This site asks a binder to solve two chemical problems at once. One is a strand edge with backbone hydrogen bonds to satisfy, and the other is an adjoining helical surface where hydrophobic side chains lie among charged ones. The target is a bacterial thiamine-binding protein domain-containing protein.

Target sequence: MIEVEVAITPIGTGSTSTSDFIAESEKVLKKYPNLNHKLTAMATEIEGSDLNEVFEAIKEMHLSQFKKGAKRIDTTIVIDDRRDKNTNLSEMVESVFKKM

The starting design is a 79-residue minibinder that pairs its first strand with that edge and lays its first helix against the helical surface.

Starting sequence: MTFEEVISYAFDEAFDVALDFIKKSDSDYLTVTVIIRYDNEKNRVTFHVSNNEGNSTTIDYTLYPDGDTYDVEPTVTRN

This is the structural model for those sequences.
């Protein structure tokens, strides 16, 4: 099982609040109904079986911040792979490469 | 390259590095961290990918404005 945490920090936004930037990135995740996600105080948690889909969602979340007027963006992504479970990440990565 | 194209390219390269770290690891517990930073005051896009096994890759893209586009120069550091 793959768990991903994404923290996107927009900088230089003027009067636009942080919650507006967070809402924009969360709207992106609605396009990905196969991804489980949960907004926390510090990050967005994303779970999925298709790592390529997770990465495409994150890229779109990052780019959406520029549409809200951000001038600098720091994005931190943490990927945890627990290989002591039913699904290992190596098999999922091979599936992504085959689709490329 | 437009600005959005530079960012998309940086993400794709960072994700390729992350996937390579995942594919090559035999650990039961693997953590991969990807940091992507844009700084418009320095005209720089940087990604840093690291794992809990001591491997890392950093790529700095220096952006040279040319009208509405950018020429891009990469600098790569691997551990």

Every structure here is predicted, and every binding outcome is inferred from those models rather than measured. Each mutant is built on the incumbent, the best design so far.

## Mutant 1: positions 12 and 28

The binder gets tryptophan in place of Asp12 and glutamine in place of Asp28. Helix residue Asp12 forms a salt bridge with target Lys59 but lies near target Glu56, while loop residue Asp28 bonds to target Arg83, backbone to backbone.

The predicted verdict on the pair is essentially unchanged binding. Trp12 rests against Glu56, and Gln28 keeps the backbone bond while reaching target Asp84. Removing a repulsion may offset losing the salt bridge.

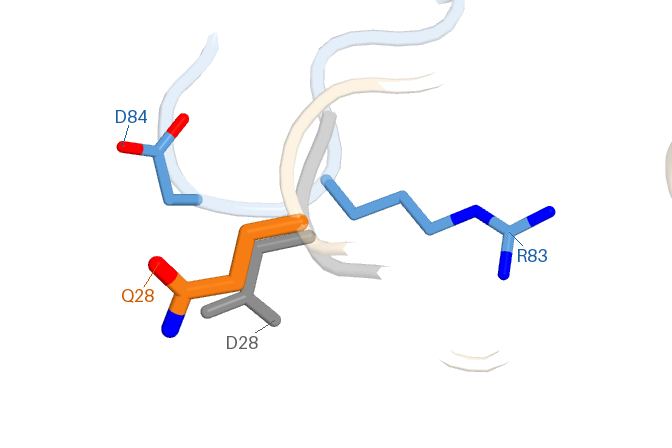
Glutamine in place of Asp28 near target Arg83 and Asp84, with the old side chain gray, the new one orange and target residues blue. Only one of the repeated predictions is pictured each time, with dashes for its possible hydrogen bonds; some don't hold up in repeat predictions, and the text doesn't count them.

## Mutant 2: positions 29 and 40

Two loop residues change, with aspartate in place of Tyr29 and alanine in place of Asn40. Tyr29 leans on target Arg82, and Asn40 only grazes target Lys71 and Arg72.

Relative to the incumbent, this mutant is predicted to bind about the same. Ala40 gains a backbone hydrogen bond with Lys71, while Asp29 gives up Arg82 and sits near the like charge of target Asp80. The effects may cancel.

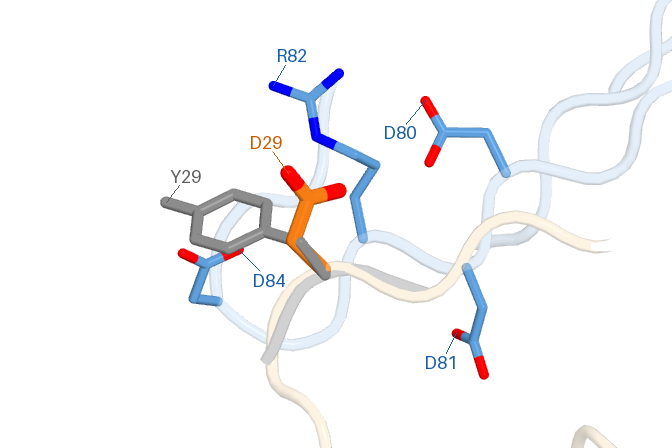
Aspartate in place of Tyr29, with target Asp80, Asp81, Arg82 and Asp84.

## Mutant 3: positions 28 and 37

Next come histidine in place of Asp28, the backbone partner of target Arg83, and lysine in place of Arg37, a strand residue salt-bridged to target Asp74.

These substitutions are predicted to leave the binder much as it was. The backbone bond survives, and Lys37 touches Asp74 without the salt bridge, suggesting that this charge pair is dispensable.

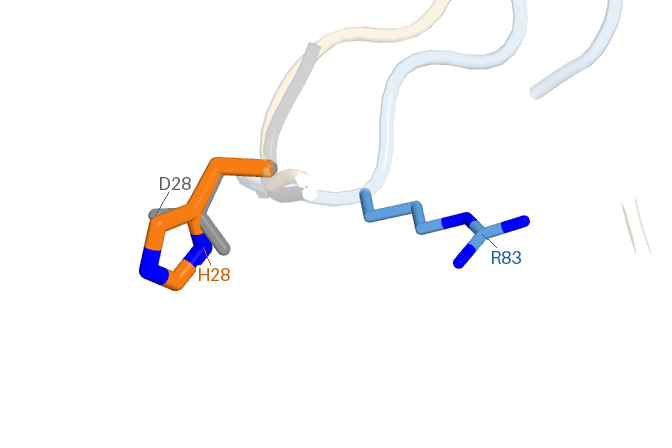
Histidine in place of Asp28, beside target Arg83.

## Mutant 4: positions 15, 37 and 40

This mutant has tyrosine in place of Phe15, threonine in place of Arg37 and isoleucine in place of Asn40. Helix residue Phe15 contacts target Phe55 and Ile77, Arg37 pairs with target Asp74, and Asn40 skims target Lys71 and Arg72.

The computed verdict is improved binding, and all three substitutions enter the incumbent. Tyr15 lies against target Leu51, Asn52 and Phe55 and hydrogen-bonds to Asn52. Thr37 hydrogen-bonds to Asp74, while Ile40 covers target Phe66 and Lys71 and bonds to the latter's backbone. Both the added hydroxyls and the extra hydrophobic burial could help, but their shares cannot be separated.

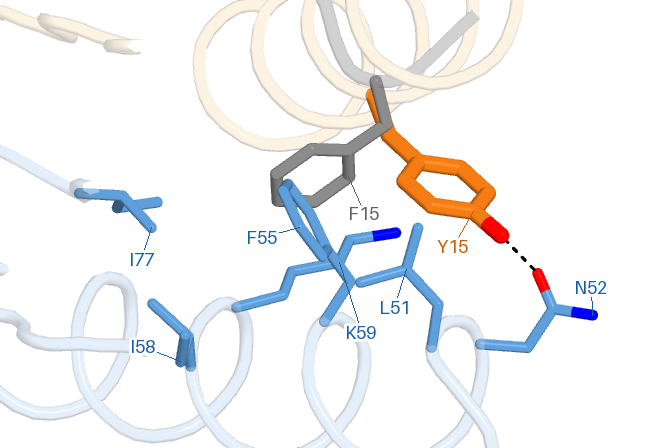
Tyrosine in place of Phe15, among target residues including Leu51, Asn52, Phe55 and Ile77.

## Mutant 5: positions 22 and 39

Here we have tryptophan in place of Ile22 and threonine in place of Asp39. From the helix, Ile22 touches target Ile79 and makes a backbone hydrogen bond to target Arg83. On the strand, Asp39 meets target Arg72.

Relative to the incumbent, the pair is expected to bind worse. Trp22 contacts target Asp81 instead, and Thr39 has no lasting partner. The indole may be too bulky, and losing an acid beside arginine may also cost something.

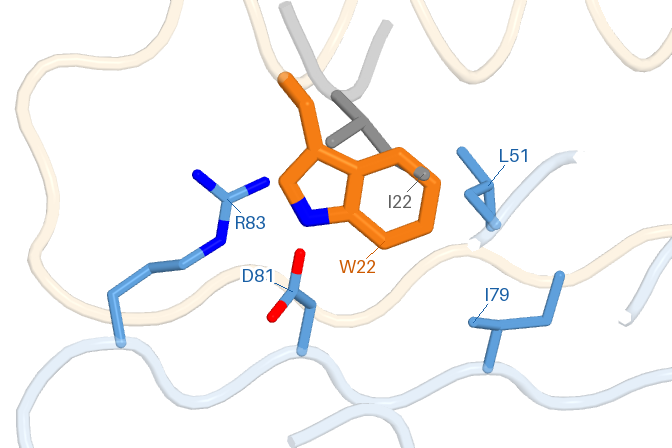
Tryptophan in place of Ile22, with target Leu51, Ile79, Asp81 and Arg83.

## Mutant 6: positions 34, 37 and 38

The strand takes leucine in place of Val34, asparagine in place of Thr37 and phenylalanine in place of Tyr38. Val34 pairs with target Ile77, and Thr37 bonds to target Asp74. Tyr38 nestles among target His62, Phe66 and Lys71 to Ile73, pairs with the Ile73 backbone, and hydrogen-bonds to the backbone of target Phe66 and Ala70.

Against the incumbent, this set is predicted to make a poorer binder. Leu34 adds target Phe55 and Ile79, and Asn37 holds Asp74, but Phe38 retains only His62 and the strand pairing. The missing hydroxyl is a plausible cause, though it is not tested alone.

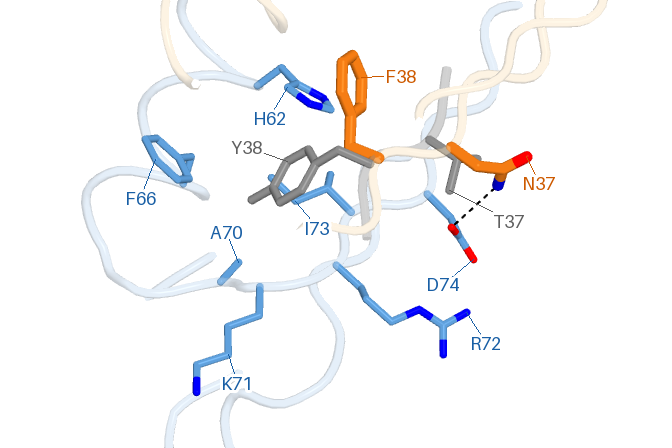
Phenylalanine in place of Tyr38 and asparagine in place of Thr37, near target His62, Phe66 and Ala70 to Asp74.

## Mutant 7: positions 4 and 41

Two acids go, with alanine in place of Glu4 and methionine in place of Glu41. Helix residue Glu4 touches target Phe66 and forms a salt bridge with target Lys67. Loop residue Glu41 lies against target Lys71.

The modelled verdict is reduced binding. Neither new side chain settles on the target, and binder Ile7 and Phe11 lose some packing. One or both glutamates probably help by complementing the lysines.

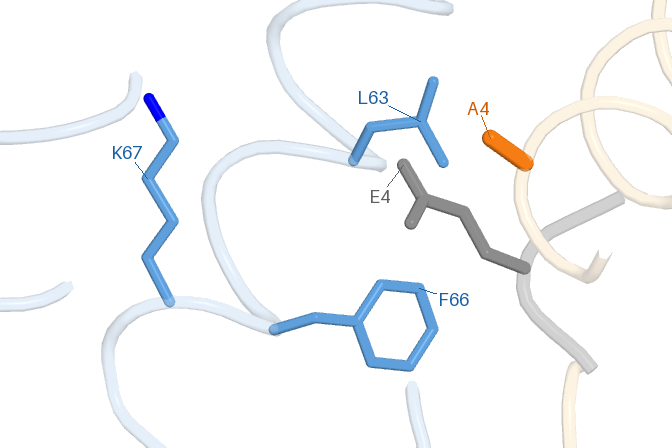
Alanine in place of Glu4, with target Leu63, Phe66 and Lys67.

## Mutant 8: positions 40 and 50

This one carries leucine in place of Ile40, which covers target Phe66 and Lys71, and alanine in place of Ser50, a second-strand residue with no regular target partner.

Relative to the incumbent, predicted binding is about the same. Leu40 reproduces the isoleucine's contacts and Ala50 adds none, so either branched hydrophobe seems to suit position 40.

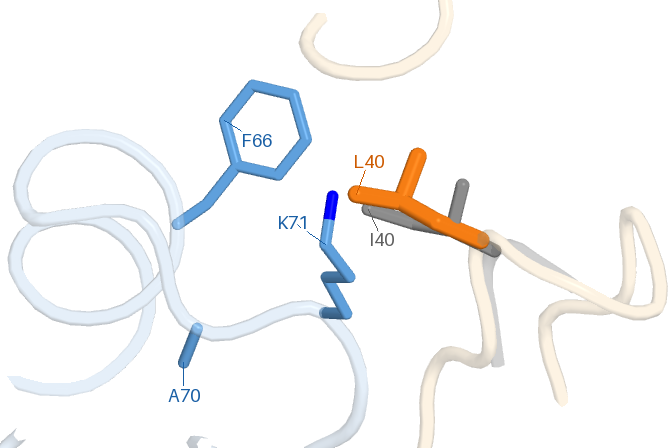
Leucine in place of Ile40, beside target Phe66, Ala70 and Lys71.

## Mutant 9: positions 8, 15 and 22

The helix receives aspartate in place of Ser8, methionine in place of Tyr15 and alanine in place of Ile22. Ser8 hydrogen-bonds to target Lys59, Tyr15 spans target Leu51, Asn52 and Phe55, and Ile22 touches target Ile79.

Together they are predicted to leave a far poorer binder. Asp8 gains a salt bridge to Lys59, but Met15 keeps only Phe55, and Ala22 only its backbone bond to target Arg83. The lost packing and Asn52 hydrogen bond likely outweigh the new charge pair.

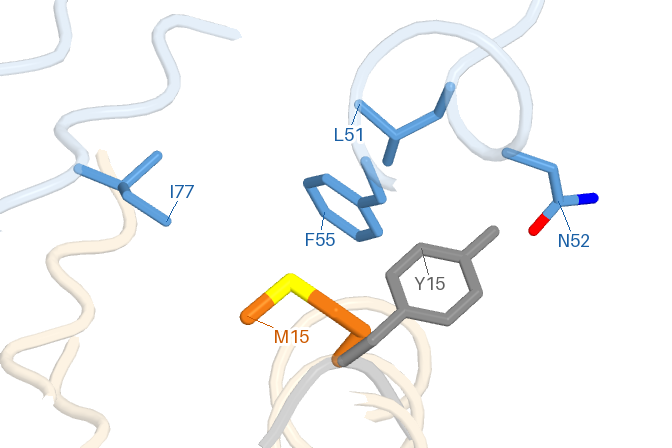
Methionine in place of Tyr15, with target Leu51, Asn52, Phe55 and Ile77.

## Mutant 10: positions 33, 38 and 41

The substitutions are valine in place of Thr33, phenylalanine in place of Tyr38 and lysine in place of Glu41. Strand residue Thr33 brushes target Thr76 to Val78, Tyr38 bonds to the backbone of target Phe66 and Ala70, and Glu41 meets target Lys71.

The predicted verdict is reduced binding. Val33 stays peripheral, Phe38 touches Phe66 without those hydrogen bonds, and Lys41 disengages. Hydroxyl loss or repulsion between the lysines could be responsible.

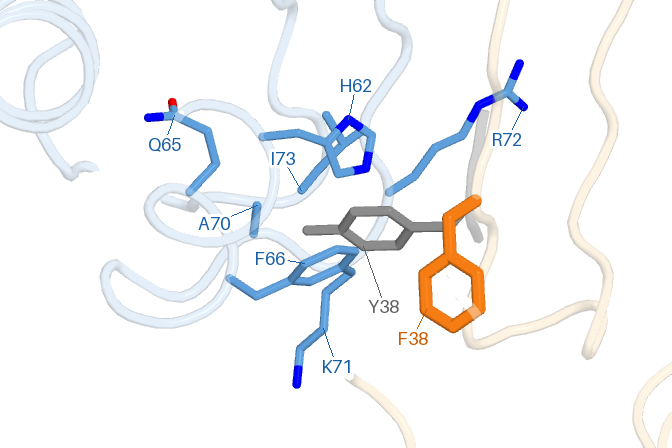
Phenylalanine in place of Tyr38, near target His62, Phe66, Ala70 and Ile73.

## Mutant 11: positions 30 and 38

Now the strand has glycine in place of Leu30, the backbone partner of target Asp81, and isoleucine in place of Tyr38, which lies by target His62 and Phe66.

Relative to the incumbent, this design is expected to bind worse. Both positions stay paired with the target strand, but the Ile38 side chain reaches only His62. It offers no hydrogen bond, and glycine may also loosen the strand.

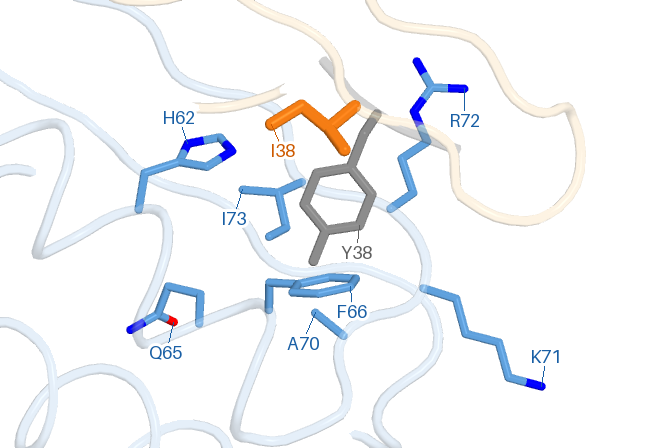
Isoleucine in place of Tyr38, near target His62, Phe66, Ala70 and Ile73.

## Mutant 12: positions 33 and 38

This mutant puts leucine in place of Thr33, which skims target Thr76 to Val78, and serine in place of Tyr38, with its broad contacts around target His62 and Phe66.

Against the incumbent, the pair is predicted to make a better binder, and both substitutions are carried forward. Ser38 hydrogen-bonds to His62 and stays paired with target Ile73, while binder Glu4, Ile7 and Ser8 gain packing on target Leu63, His62 and Lys59, respectively. Some other helix contacts lapse, including the salt bridge to target Lys67.

A hydroxyl may therefore matter more than bulk at position 38. Leu33 remains marginal to the interface, so contacts do not explain any contribution it makes.

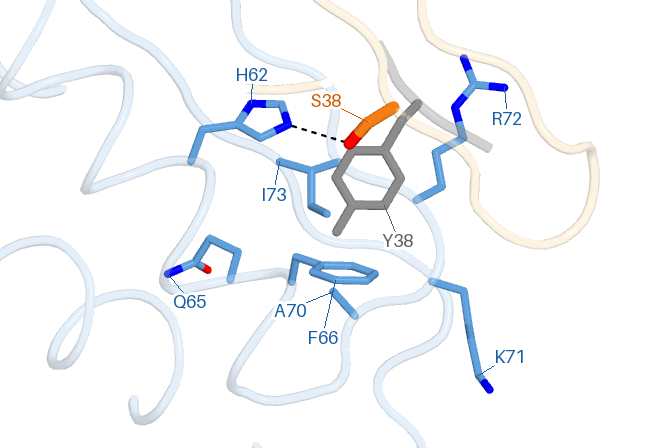
Serine in place of Tyr38, near target His62, Phe66, Ala70 and Ile73.

## Mutant 13: positions 12, 29 and 41

The binder takes tyrosine in place of Asp12, tryptophan in place of Tyr29 and aspartate in place of Glu41. The old residues engage target Lys59, Arg82 and Lys71, respectively.

The computed verdict is roughly unchanged binding. Trp29 keeps Arg82 and hydrogen-bonds to target Asp80, but Tyr12 finds no stable partner and Asp41 scarcely reaches Lys71. Gains and losses appear to balance.

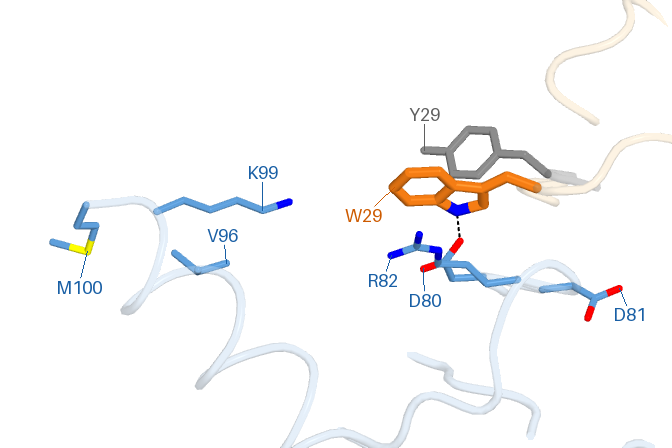
Tryptophan in place of Tyr29, with target residues including Asp80, Asp81 and Arg82.

## Mutant 14: positions 30 and 41

Here it is methionine in place of Leu30, which pairs with target Asp81, and tryptophan in place of Glu41, which touches target Lys71.

Relative to the incumbent, the mutant is modelled as binding worse. Met30 keeps the pairing, and Trp41 contacts target Ile11, Gly12 and Lys71, though binder Ser8 loses its packing against target Lys59. The contacts do not readily explain the drop, but removing the acid near Lys71 is one possibility.

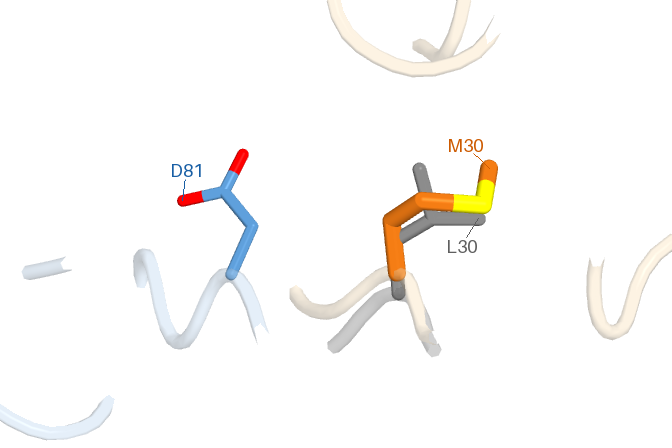
Methionine in place of Leu30, beside target Asp81.

## Mutant 15: positions 29, 32 and 41

This set is aspartate in place of Tyr29, isoleucine in place of Val32 and aspartate in place of Glu41. Tyr29 rests on target Arg82, strand residue Val32 on target Ile79, and Glu41 on target Lys71.

It is predicted to leave the binder about level with the incumbent. Ile32 and Asp41 preserve the old contacts. Asp29 forms a salt bridge with Arg82, perhaps offset by repulsion from target Asp80.

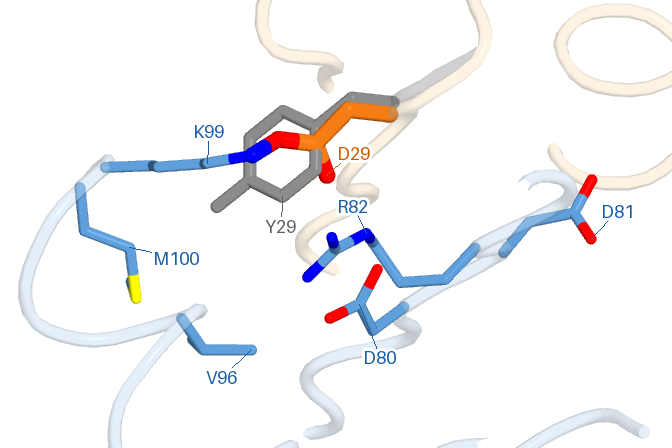
Aspartate in place of Tyr29, with target residues including Asp80, Asp81 and Arg82.

## Mutant 16: positions 38 and 40

The binder gets proline in place of Ser38 and tryptophan in place of Ile40. Ser38 bonds to target His62 and the backbone of target Ile73, while Ile40 covers target Phe66 and pairs with target Lys71.

The predicted verdict is greatly reduced binding. Both new residues touch Phe66, and Pro38 also touches His62, but all those hydrogen bonds vanish. Proline has no amide hydrogen to donate and probably disrupts the strand pairing, which a bulky tryptophan may strain further.

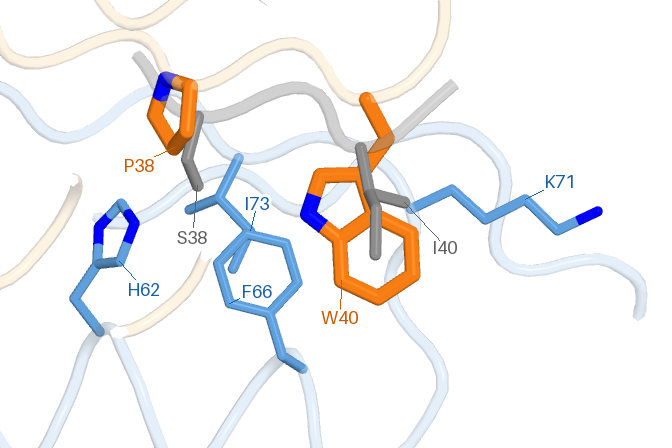
Proline in place of Ser38 and tryptophan in place of Ile40, with target His62, Phe66, Lys71 and Ile73.

## What the predictions favor

Mutant 12 ranks best, with a confidently modelled interface and far better predicted binding than the start. It carries Tyr15, Leu33, Thr37, Ser38 and Ile40.

Final sequence: MTFEEVISYAFDEAYDVALDFIKKSDSDYLTVLVIITSDIEKNRVTFHVSNNEGNSTTIDYTLYPDGDTYDVEPTVTRN

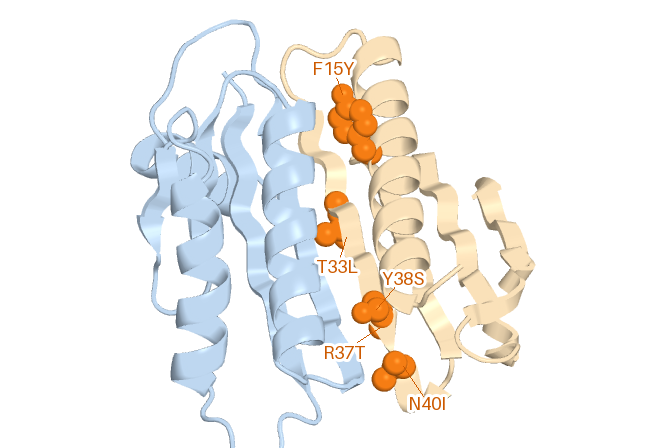
The final complex, with the target pale blue, the binder pale orange and side chains that differ from the start as orange spheres.

The predictions favor unbroken backbone pairing from binder positions 30, 32, 34, 36, 38 and 40 to the target edge running from Asp81 to Lys71. Side-chain preferences are inferences, since every mutant combines substitutions. Branched hydrophobes at binder positions 32 and 34 meet target Ile79 and Ile77, and a hydrogen-bonding residue at 37 faces target Asp74. Position 38 seems to want a hydroxyl, serine in the best design, and position 40 isoleucine or leucine against target Phe66.

On the binder helix, hydrophobic Phe3, Ile7 and Phe11 cover the target's helical surface, and tyrosine at 15 suits the patch of target Leu51, Asn52 and Phe55. The models also favor keeping binder Ile22 and acids at 4 and 41 near the target lysines, while positions 12, 28 and 29 look tolerant.

They argue against phenylalanine or isoleucine at binder position 38. They argue most strongly against combinations that strip the packing from 15 and 22, or that break the backbone pairing at 38 and 40.